Fitting a nanobody to ThiS

How does a protein grip a surface where greasy and charged side chains lie side by side? That is the problem posed by this site on ThiS, a thiamine biosynthesis protein from a Thermoprotei archaeon. Its strands and loops mix isoleucines and leucines, which favor burial, with glutamates and a lysine, which need water or a polar partner. Every structure here, and every verdict on whether binding rises, falls or holds, comes from computation rather than measurement.

The target sequence is: MPSLKVIHSYEIPPRIEVVEVKKGETLAEALYKMNIKYDAVIVAHEKEIVSDPKSFRIEKDTIIEILEILDGG

The starting nanobody is: QVQLQESGGGLVQAGGSLRLSCAAAGRTFGIYLMGWFRQAPGKEREFVGTMRLSSGSTYYADSVKGRFIISRDNAKNTVYLQMNSLKPEDTAVYYCAAISSIEGTPLSKIYWGQGTQVTVSS

A model of the two together, with the target as the first chain:
């Protein structure tokens, strides 16, 4: 089972969570299990913005950063 | 650390065009992406598009692909959003964003401009 490392980069100090996920699970599904709504966060992977977490499949050990929590603007 | 100044918003007819500008100042060395998000009333801020500053490579949300173009001028750390074929649903506050490396870490930080209103009338 691949691991997902979620770095809460917006926190001081940054907070790290690691969860195991099923191969092929989407980032949106994984975040939901962590009580994170995918459309309420800005997420980066390998220094790129993940524009659609519903289409991002986790196939291997993966690291993402949550850059910001959106609180409804 | 990073200041973003947006300009170019306004009122435009459907089918029209508008060009937004964003200039980055301050500690800009670590910025590796610049781009645009937008927020319509009652909705979450949503991704519009980004440019990787090292290569000029661009990436767009499906809803704007083919209509919006991100470019940069020859001076570093200024990007533009050319918005063509505008629709009423493009009405939103448009925010410039800069994503920068945090010095001494592998982590990143996002910086925002103040937002500029774009209103597309039918």

Residues are numbered sequentially along each chain, not by an antibody scheme. In the starting model, the binder's CDR3 loop reaches the target's Ile7, Pro14, Glu65 and Leu67, while CDR1 and CDR2 meet its Lys47, Glu48 and Ser51. The framework joins in too, covering the target's Ile42 and Ile49. Each trial modifies the current lead, the best design so far, and is compared with it.

1. Can aspartate in place of Tyr32, with asparagine in place of Ser108, be regarded as beneficial for engaging the target? No, the pair is predicted to be strongly detrimental. In CDR1, the tyrosine rests against the target's Lys47, whereas the short aspartate finds no lasting partner despite its opposite charge. In CDR3, Asn108 keeps the backbone hydrogen bond to the target's Glu65 and adds another. Losing the ring may outweigh that gain, but the two substitutions cannot be judged separately. The starting design remains the current lead.

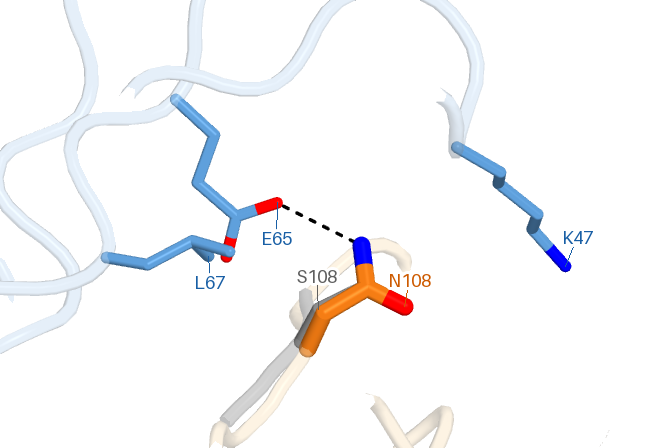
Asparagine in place of Ser108 near the target's Lys47, Glu65 and Leu67, with the old side chain gray, the new one orange and target residues blue. The close-ups each come from a single predicted structure, whose polar contacts are dashed; a bond that most other predictions lack is treated as absent in the text.

2. Is leucine in place of Ser101 an upgrade? Yes, a predicted upgrade. This CDR3 position only grazes the target's Lys47, both before and after, so the contacts do not explain the gain. Leu101 is carried forward into the current lead.

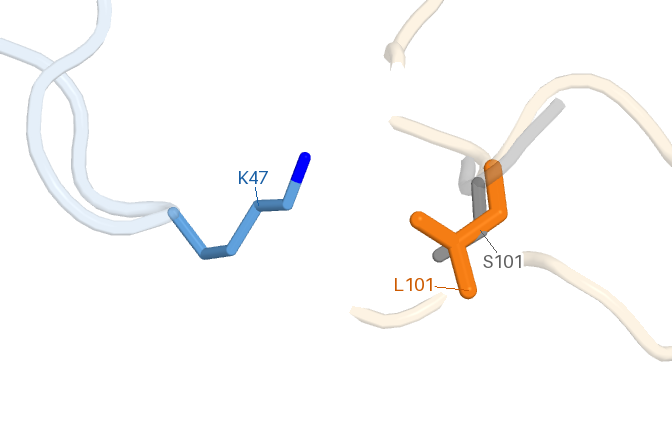
Leucine in place of Ser101, beside the target's Lys47.

3. With tryptophan in place of Tyr59, methionine in place of Leu101 and glutamate in place of Leu107, does the binder become less sticky? Yes, much less sticky in the prediction. In CDR2, Tyr59 hydrogen-bonds to the target's Ser51; tryptophan loses that bond and merely brushes the target's Glu48. Met101 drifts out of contact. In CDR3, Glu107 still lies against the target's Ile7 and Pro14, but it brings a charge to a nonpolar patch, which is probably costly. Any of the three could contribute, and none is kept.

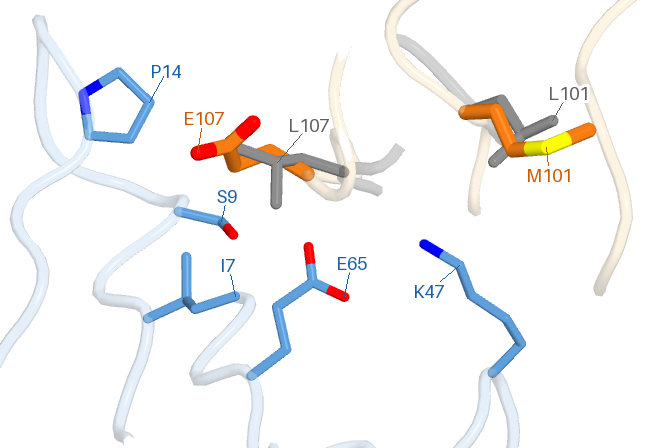
Glutamate in place of Leu107 and methionine in place of Leu101, with the target's Ile7, Ser9, Pro14, Lys47 and Glu65.

4. Does engagement benefit from aspartate in place of Phe29, threonine in place of Ser57 and threonine in place of Ser108? No, the set is computed to be highly detrimental. The variant cannot be placed reliably on the target, so we have no new contacts to read. Phe29 in CDR1 and Ser57 in CDR2 have no persistent target contacts, though they may support their loops. Ser108 has more to lose: in the current lead it hydrogen-bonds to the target's Lys47 and, through the backbone, to Glu65. The set is dropped.

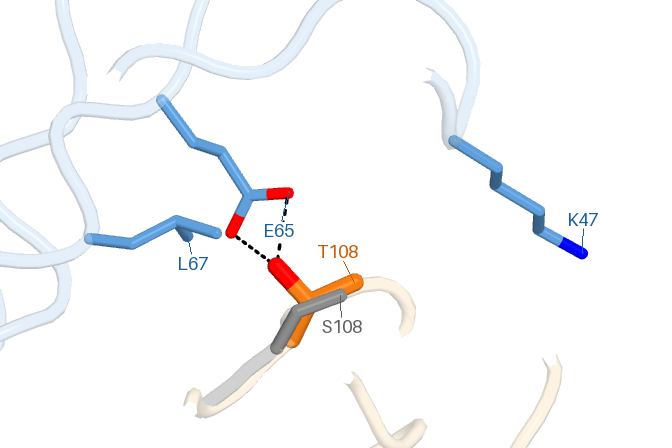
Threonine in place of Ser108, with the target's Lys47, Glu65 and Leu67.

5. Do asparagine in place of Tyr59, tyrosine in place of Ile99 and methionine in place of Ser108 make an upgrade? No, a steep predicted downgrade, and the binding arrangement becomes uncertain. Three working side chains go at once. The binder's Tyr59 and Ser108 supply hydrogen bonds, while Ile99 in CDR3 nestles against the target's Ile49 and Leu67. A large ring with a polar tip may suit that spot poorly, but we cannot single it out. The current lead stands.

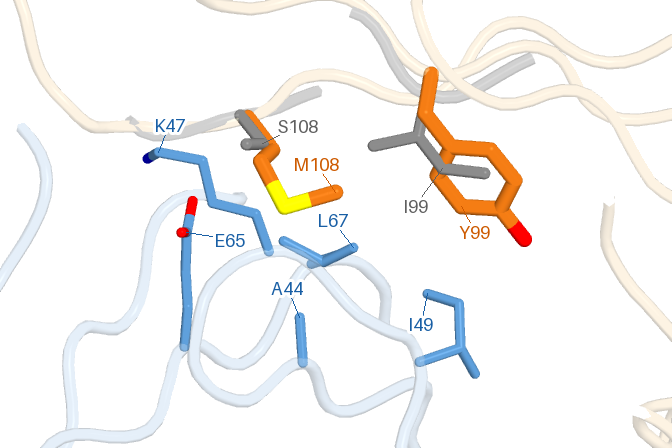
Methionine in place of Ser108 and tyrosine in place of Ile99, with the target's Ala44, Lys47, Ile49, Glu65 and Leu67.

6. With only histidine in place of Ser108, is the binder less sticky? Yes, it is expected to be far less sticky, and no dependable bound structure emerges. This time the loss belongs to a single position. Histidine can form hydrogen bonds, but its ring probably cannot fit where serine's small hydroxyl sits, by the target's Lys47 and Glu65. Serine stays.

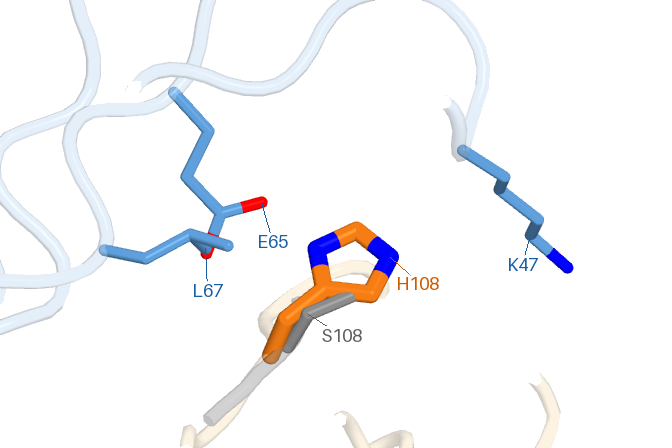
Histidine in place of Ser108, with the target's Lys47, Glu65 and Leu67.

7. Can threonine in place of Ser108, on its own, be regarded as beneficial? No, it is predicted to be severely detrimental. Threonine keeps the backbone bond to the target's Glu65, adds a second bond there and touches Leu67. However, the hydrogen bond to the target's Lys47 disappears, and the binder's Ile99 loses its hold on the target's Ile49 and Leu67. One extra methyl group seems enough to disturb the neighboring packing, so serine is retained.

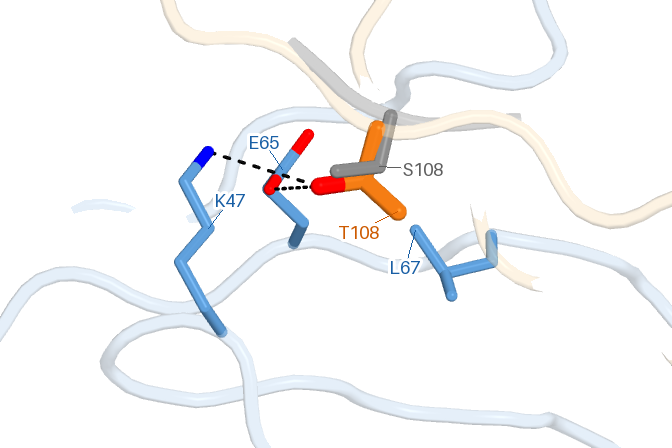
Threonine in place of Ser108, shown among the target's Lys47, Glu65 and Leu67.

8. Is glutamate in place of Tyr32, together with tryptophan in place of Ile110, an upgrade? No, it is a major computed downgrade, with no trustworthy model of the complex. In the current lead, Tyr32 leans on the target's Lys47, and Ile110 in CDR3 lies against the target's Leu67 and Glu68. An acid may be a poor replacement for the ring, or tryptophan may overfill the isoleucine's space. Neither is carried forward.

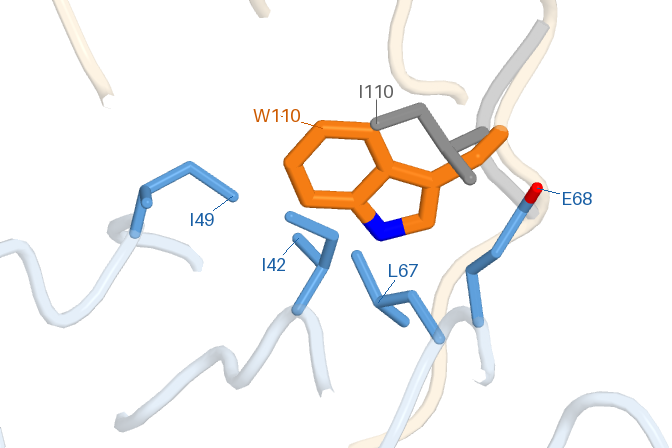
Tryptophan in place of Ile110, laid onto the earlier design's pose, with the target's Ile42, Ile49, Leu67 and Glu68.

9. Does the binder lose stickiness with serine in place of Leu33, tyrosine in place of Leu107 and leucine in place of Ser108? Yes, a great deal, as modelled. In CDR1, Leu33 lightly touches the target's Lys47, Glu48 and Ile49, and serine reaches only Lys47. Tyr107 preserves contact with the target's Ile7 and Pro14. Leu108 presses against the target's Lys47 and Glu65 and keeps the backbone bond to Glu65, but has no hydroxyl to offer the lysine. The binder's Arg52 and Pro106 also lose their bonds to Lys47, with Arg52 moving to the backbone of the target's Glu46, and Tyr59 releases the target's Ser51. This unravelling of the polar network plausibly explains the loss, and all three are discarded.

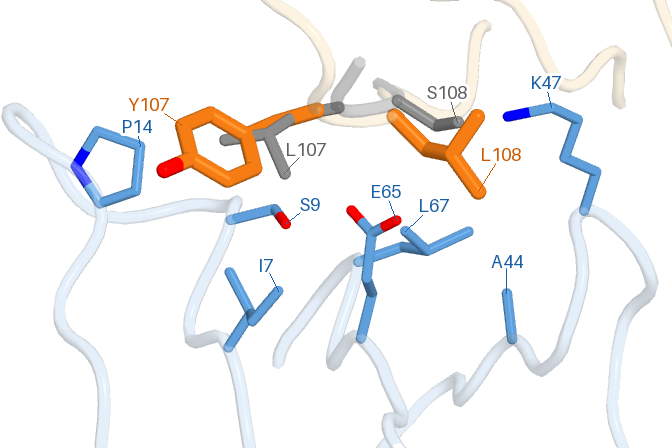
Leucine in place of Ser108 and tyrosine in place of Leu107, with the target's Ile7, Ser9, Pro14, Ala44, Lys47, Glu65 and Leu67.

10. Are histidine in place of Ser108 and phenylalanine in place of Ile110 beneficial together? No, they are expected to be very detrimental, and where the binder would sit is unclear. Histidine alone already causes a large predicted loss. We learn only that a ring at position 110, where isoleucine meets the target's Leu67 and Glu68, does not rescue it. The current lead is unchanged.

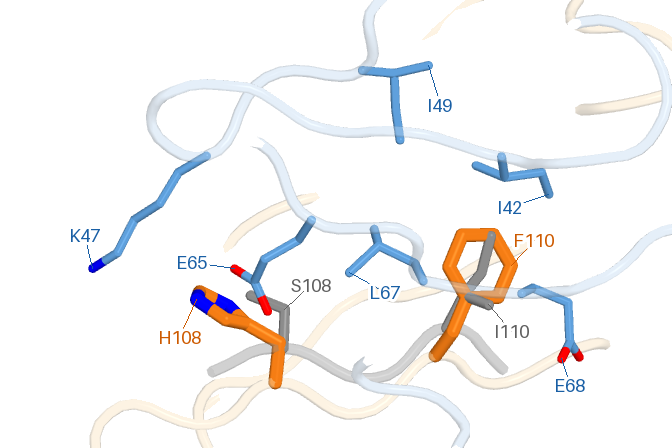
Histidine in place of Ser108 and phenylalanine in place of Ile110, with the target's Ile42, Lys47, Ile49, Glu65, Leu67 and Glu68.

11. Is isoleucine in place of Leu33 an upgrade? No, the prediction is a sharp downgrade. Isoleucine trades leucine's light touches on the target's Lys47, Glu48 and Ile49 for firmer contact with Glu48 alone. Farther away, the binder's Ile110 gains contact with the target's Ile42, while framework Trp112 loses its hydrogen bond to the target's Glu68. Branching closer to the backbone may shift how the binder sits, although these modest changes hardly account for so large a drop. Leucine stays.

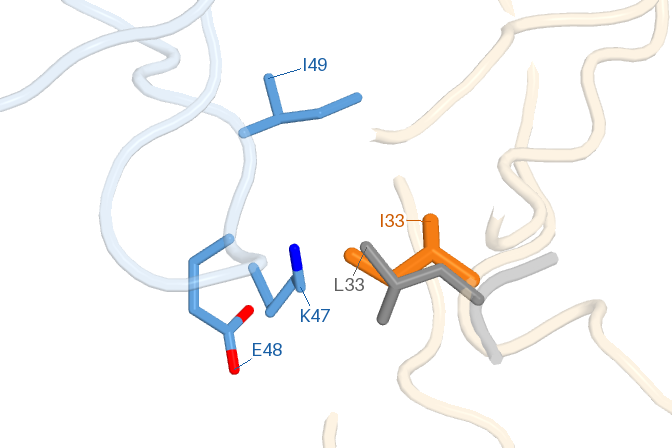
Isoleucine in place of Leu33, with the target's Lys47, Glu48 and Ile49.

12. With glycine in place of Pro106, does the binder become less sticky? No, it is predicted to be about equally sticky. This CDR3 residue bonds to the target's Lys47 through its backbone, which glycine does too, so the proline ring appears dispensable. The binder's Leu107 picks up contact with the target's Glu65 without evident benefit. The current lead keeps proline.

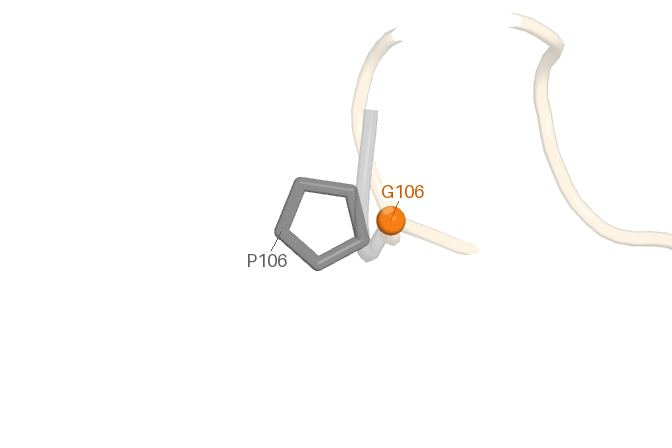
Glycine in place of Pro106, with no target residue close enough to be drawn.

13. Can leucine in place of Ile99, phenylalanine in place of Leu107 and arginine in place of Lys109 be regarded as beneficial? Yes, this CDR3 set is computed to be beneficial. Leu99 maintains contact with the target's Ile49 and Leu67, and Phe107 with its Ile7 and Pro14, so both patches keep nonpolar partners. Arg109 just reaches the target's Ser9 and Ile12, where lysine has no stable contact. The binder's Phe37 also gains the target's Ile49, and Ser108 adds a hydrogen bond to the target's Glu65. The fit seems snugger overall, though no one substitution can claim the credit. All three enter the current lead.

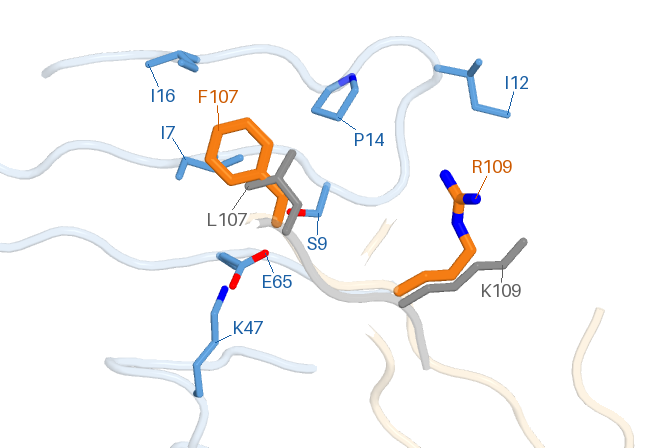
Phenylalanine in place of Leu107 and arginine in place of Lys109, with the target's Ile7, Ser9, Ile12, Pro14, Ile16, Lys47 and Glu65.

14. Does phenylalanine in place of Tyr32, with tryptophan in place of Phe107, amount to an upgrade? Yes, a modelled upgrade. Phe32 still lies against the target's Lys47, suggesting that this contact needs no hydroxyl. Trp107 covers the target's Ile7 and Pro14 and extends to Ile63 and Glu65. The binder's Arg109 gains a bond to the backbone of the target's Tyr10, while Ile110 loses touch with the target's Glu68. The broader ring at position 107 is a plausible source of the gain, but it is not tested alone. Both substitutions are carried forward.

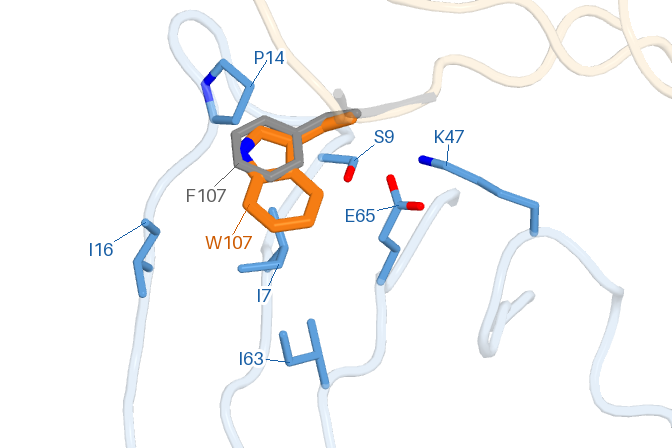
Tryptophan in place of Phe107, with the target's Ile7, Ser9, Pro14, Ile16, Lys47, Ile63 and Glu65.

15. With tyrosine in place of Leu33, aspartate in place of Thr50 and glutamine in place of Arg109, is the binder less sticky? Yes, far less sticky by prediction. Tyr33 settles against the target's Ile49. In CDR2, Asp50 gives up threonine's faint contacts with the target's Glu48 and Ile49, perhaps because the two acids repel. Gln109 forfeits arginine's hydrogen bonds to the backbone of the target's Ser9 and Tyr10. The binder's Ser108 gains a backbone bond to that Ser9, but Tyr59 loses the target's Ser51. The blame cannot be apportioned, and the current lead holds.

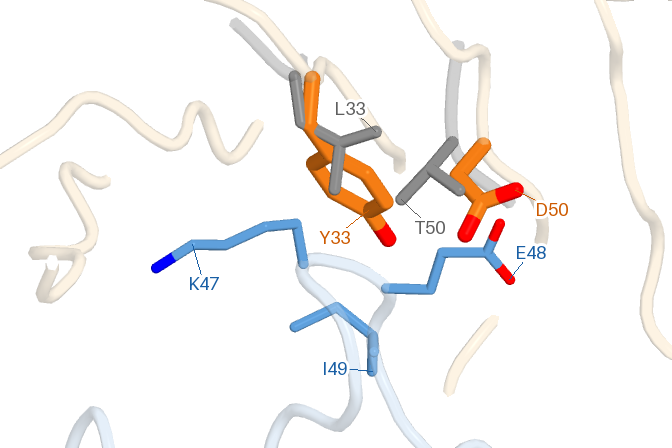
Tyrosine in place of Leu33 and aspartate in place of Thr50, with the target's Lys47, Glu48 and Ile49.

16. Is glutamine in place of Ser108 beneficial for engagement? No, it is predicted to be heavily detrimental. Glutamine keeps both kinds of hydrogen bond to the target's Glu65 and adds a backbone bond to its Ser9. Yet the bond to the target's Lys47 is gone, as is the one from the binder's Arg109 to the target's Tyr10. Polarity alone seems insufficient here, and the longer side chain probably displaces the loop. Serine is kept.

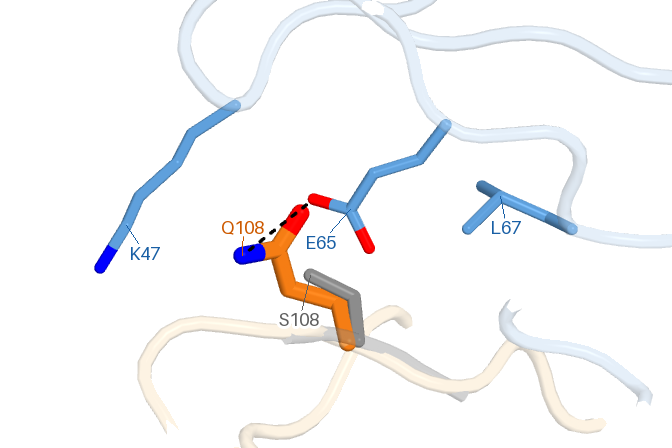
Glutamine in place of Ser108, with the target's Lys47, Glu65 and Leu67.

The best design overall is that of trial 14, which has a confidently modelled interface and is predicted to bind far better than the start. It differs from the start at Phe32, Leu99, Leu101, Trp107 and Arg109.

Its sequence is: QVQLQESGGGLVQAGGSLRLSCAAAGRTFGIFLMGWFRQAPGKEREFVGTMRLSSGSTYYADSVKGRFIISRDNAKNTVYLQMNSLKPEDTAVYYCAALSLIEGTPWSRIYWGQGTQVTVSS

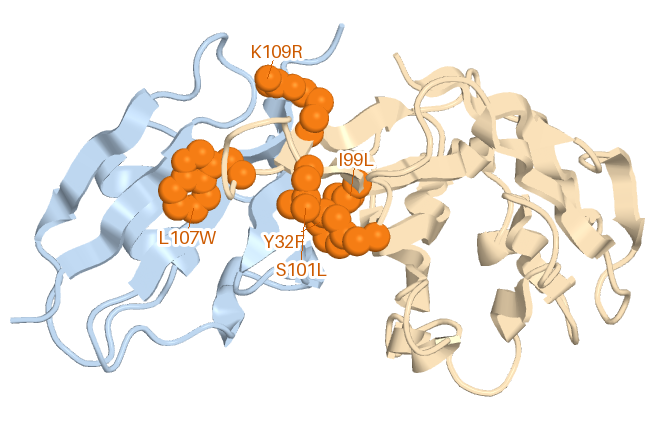
The whole final complex, with the target pale blue, the binder pale orange and the side chains that differ from the start as orange spheres.

What, then, does this target want? The predictions favor nonpolar cover for its greasy patches: tryptophan at binder position 107 over the target's Ile7, Pro14 and Ile63, and aliphatic side chains at 99 and 110 against its Leu67. The framework's Phe37, Phe47 and Trp112 share the covering of the target's Ile42 and Ile49. An aromatic ring at binder position 32 suits the target's Lys47, and leucine is favored at 33 and 101, for reasons the contacts leave unclear.

Among polar contacts, the predictions most clearly favor serine at binder position 108, bridging the target's Lys47 and Glu65. The best design also pairs its Arg52 with the target's Glu48 and the Lys47 backbone, its Tyr59 with the target's Ser51, and its Arg109 with the backbone of the target's Ser9 and Tyr10.

Above all, the predictions argue against anything larger than serine at 108, even a residue that adds hydrogen bonds, and against isoleucine at 33. Acids at binder positions 32, 50 and 107, rings at 99 and 110, and replacements for Tyr59 also look unpromising, though each is seen only alongside other substitutions.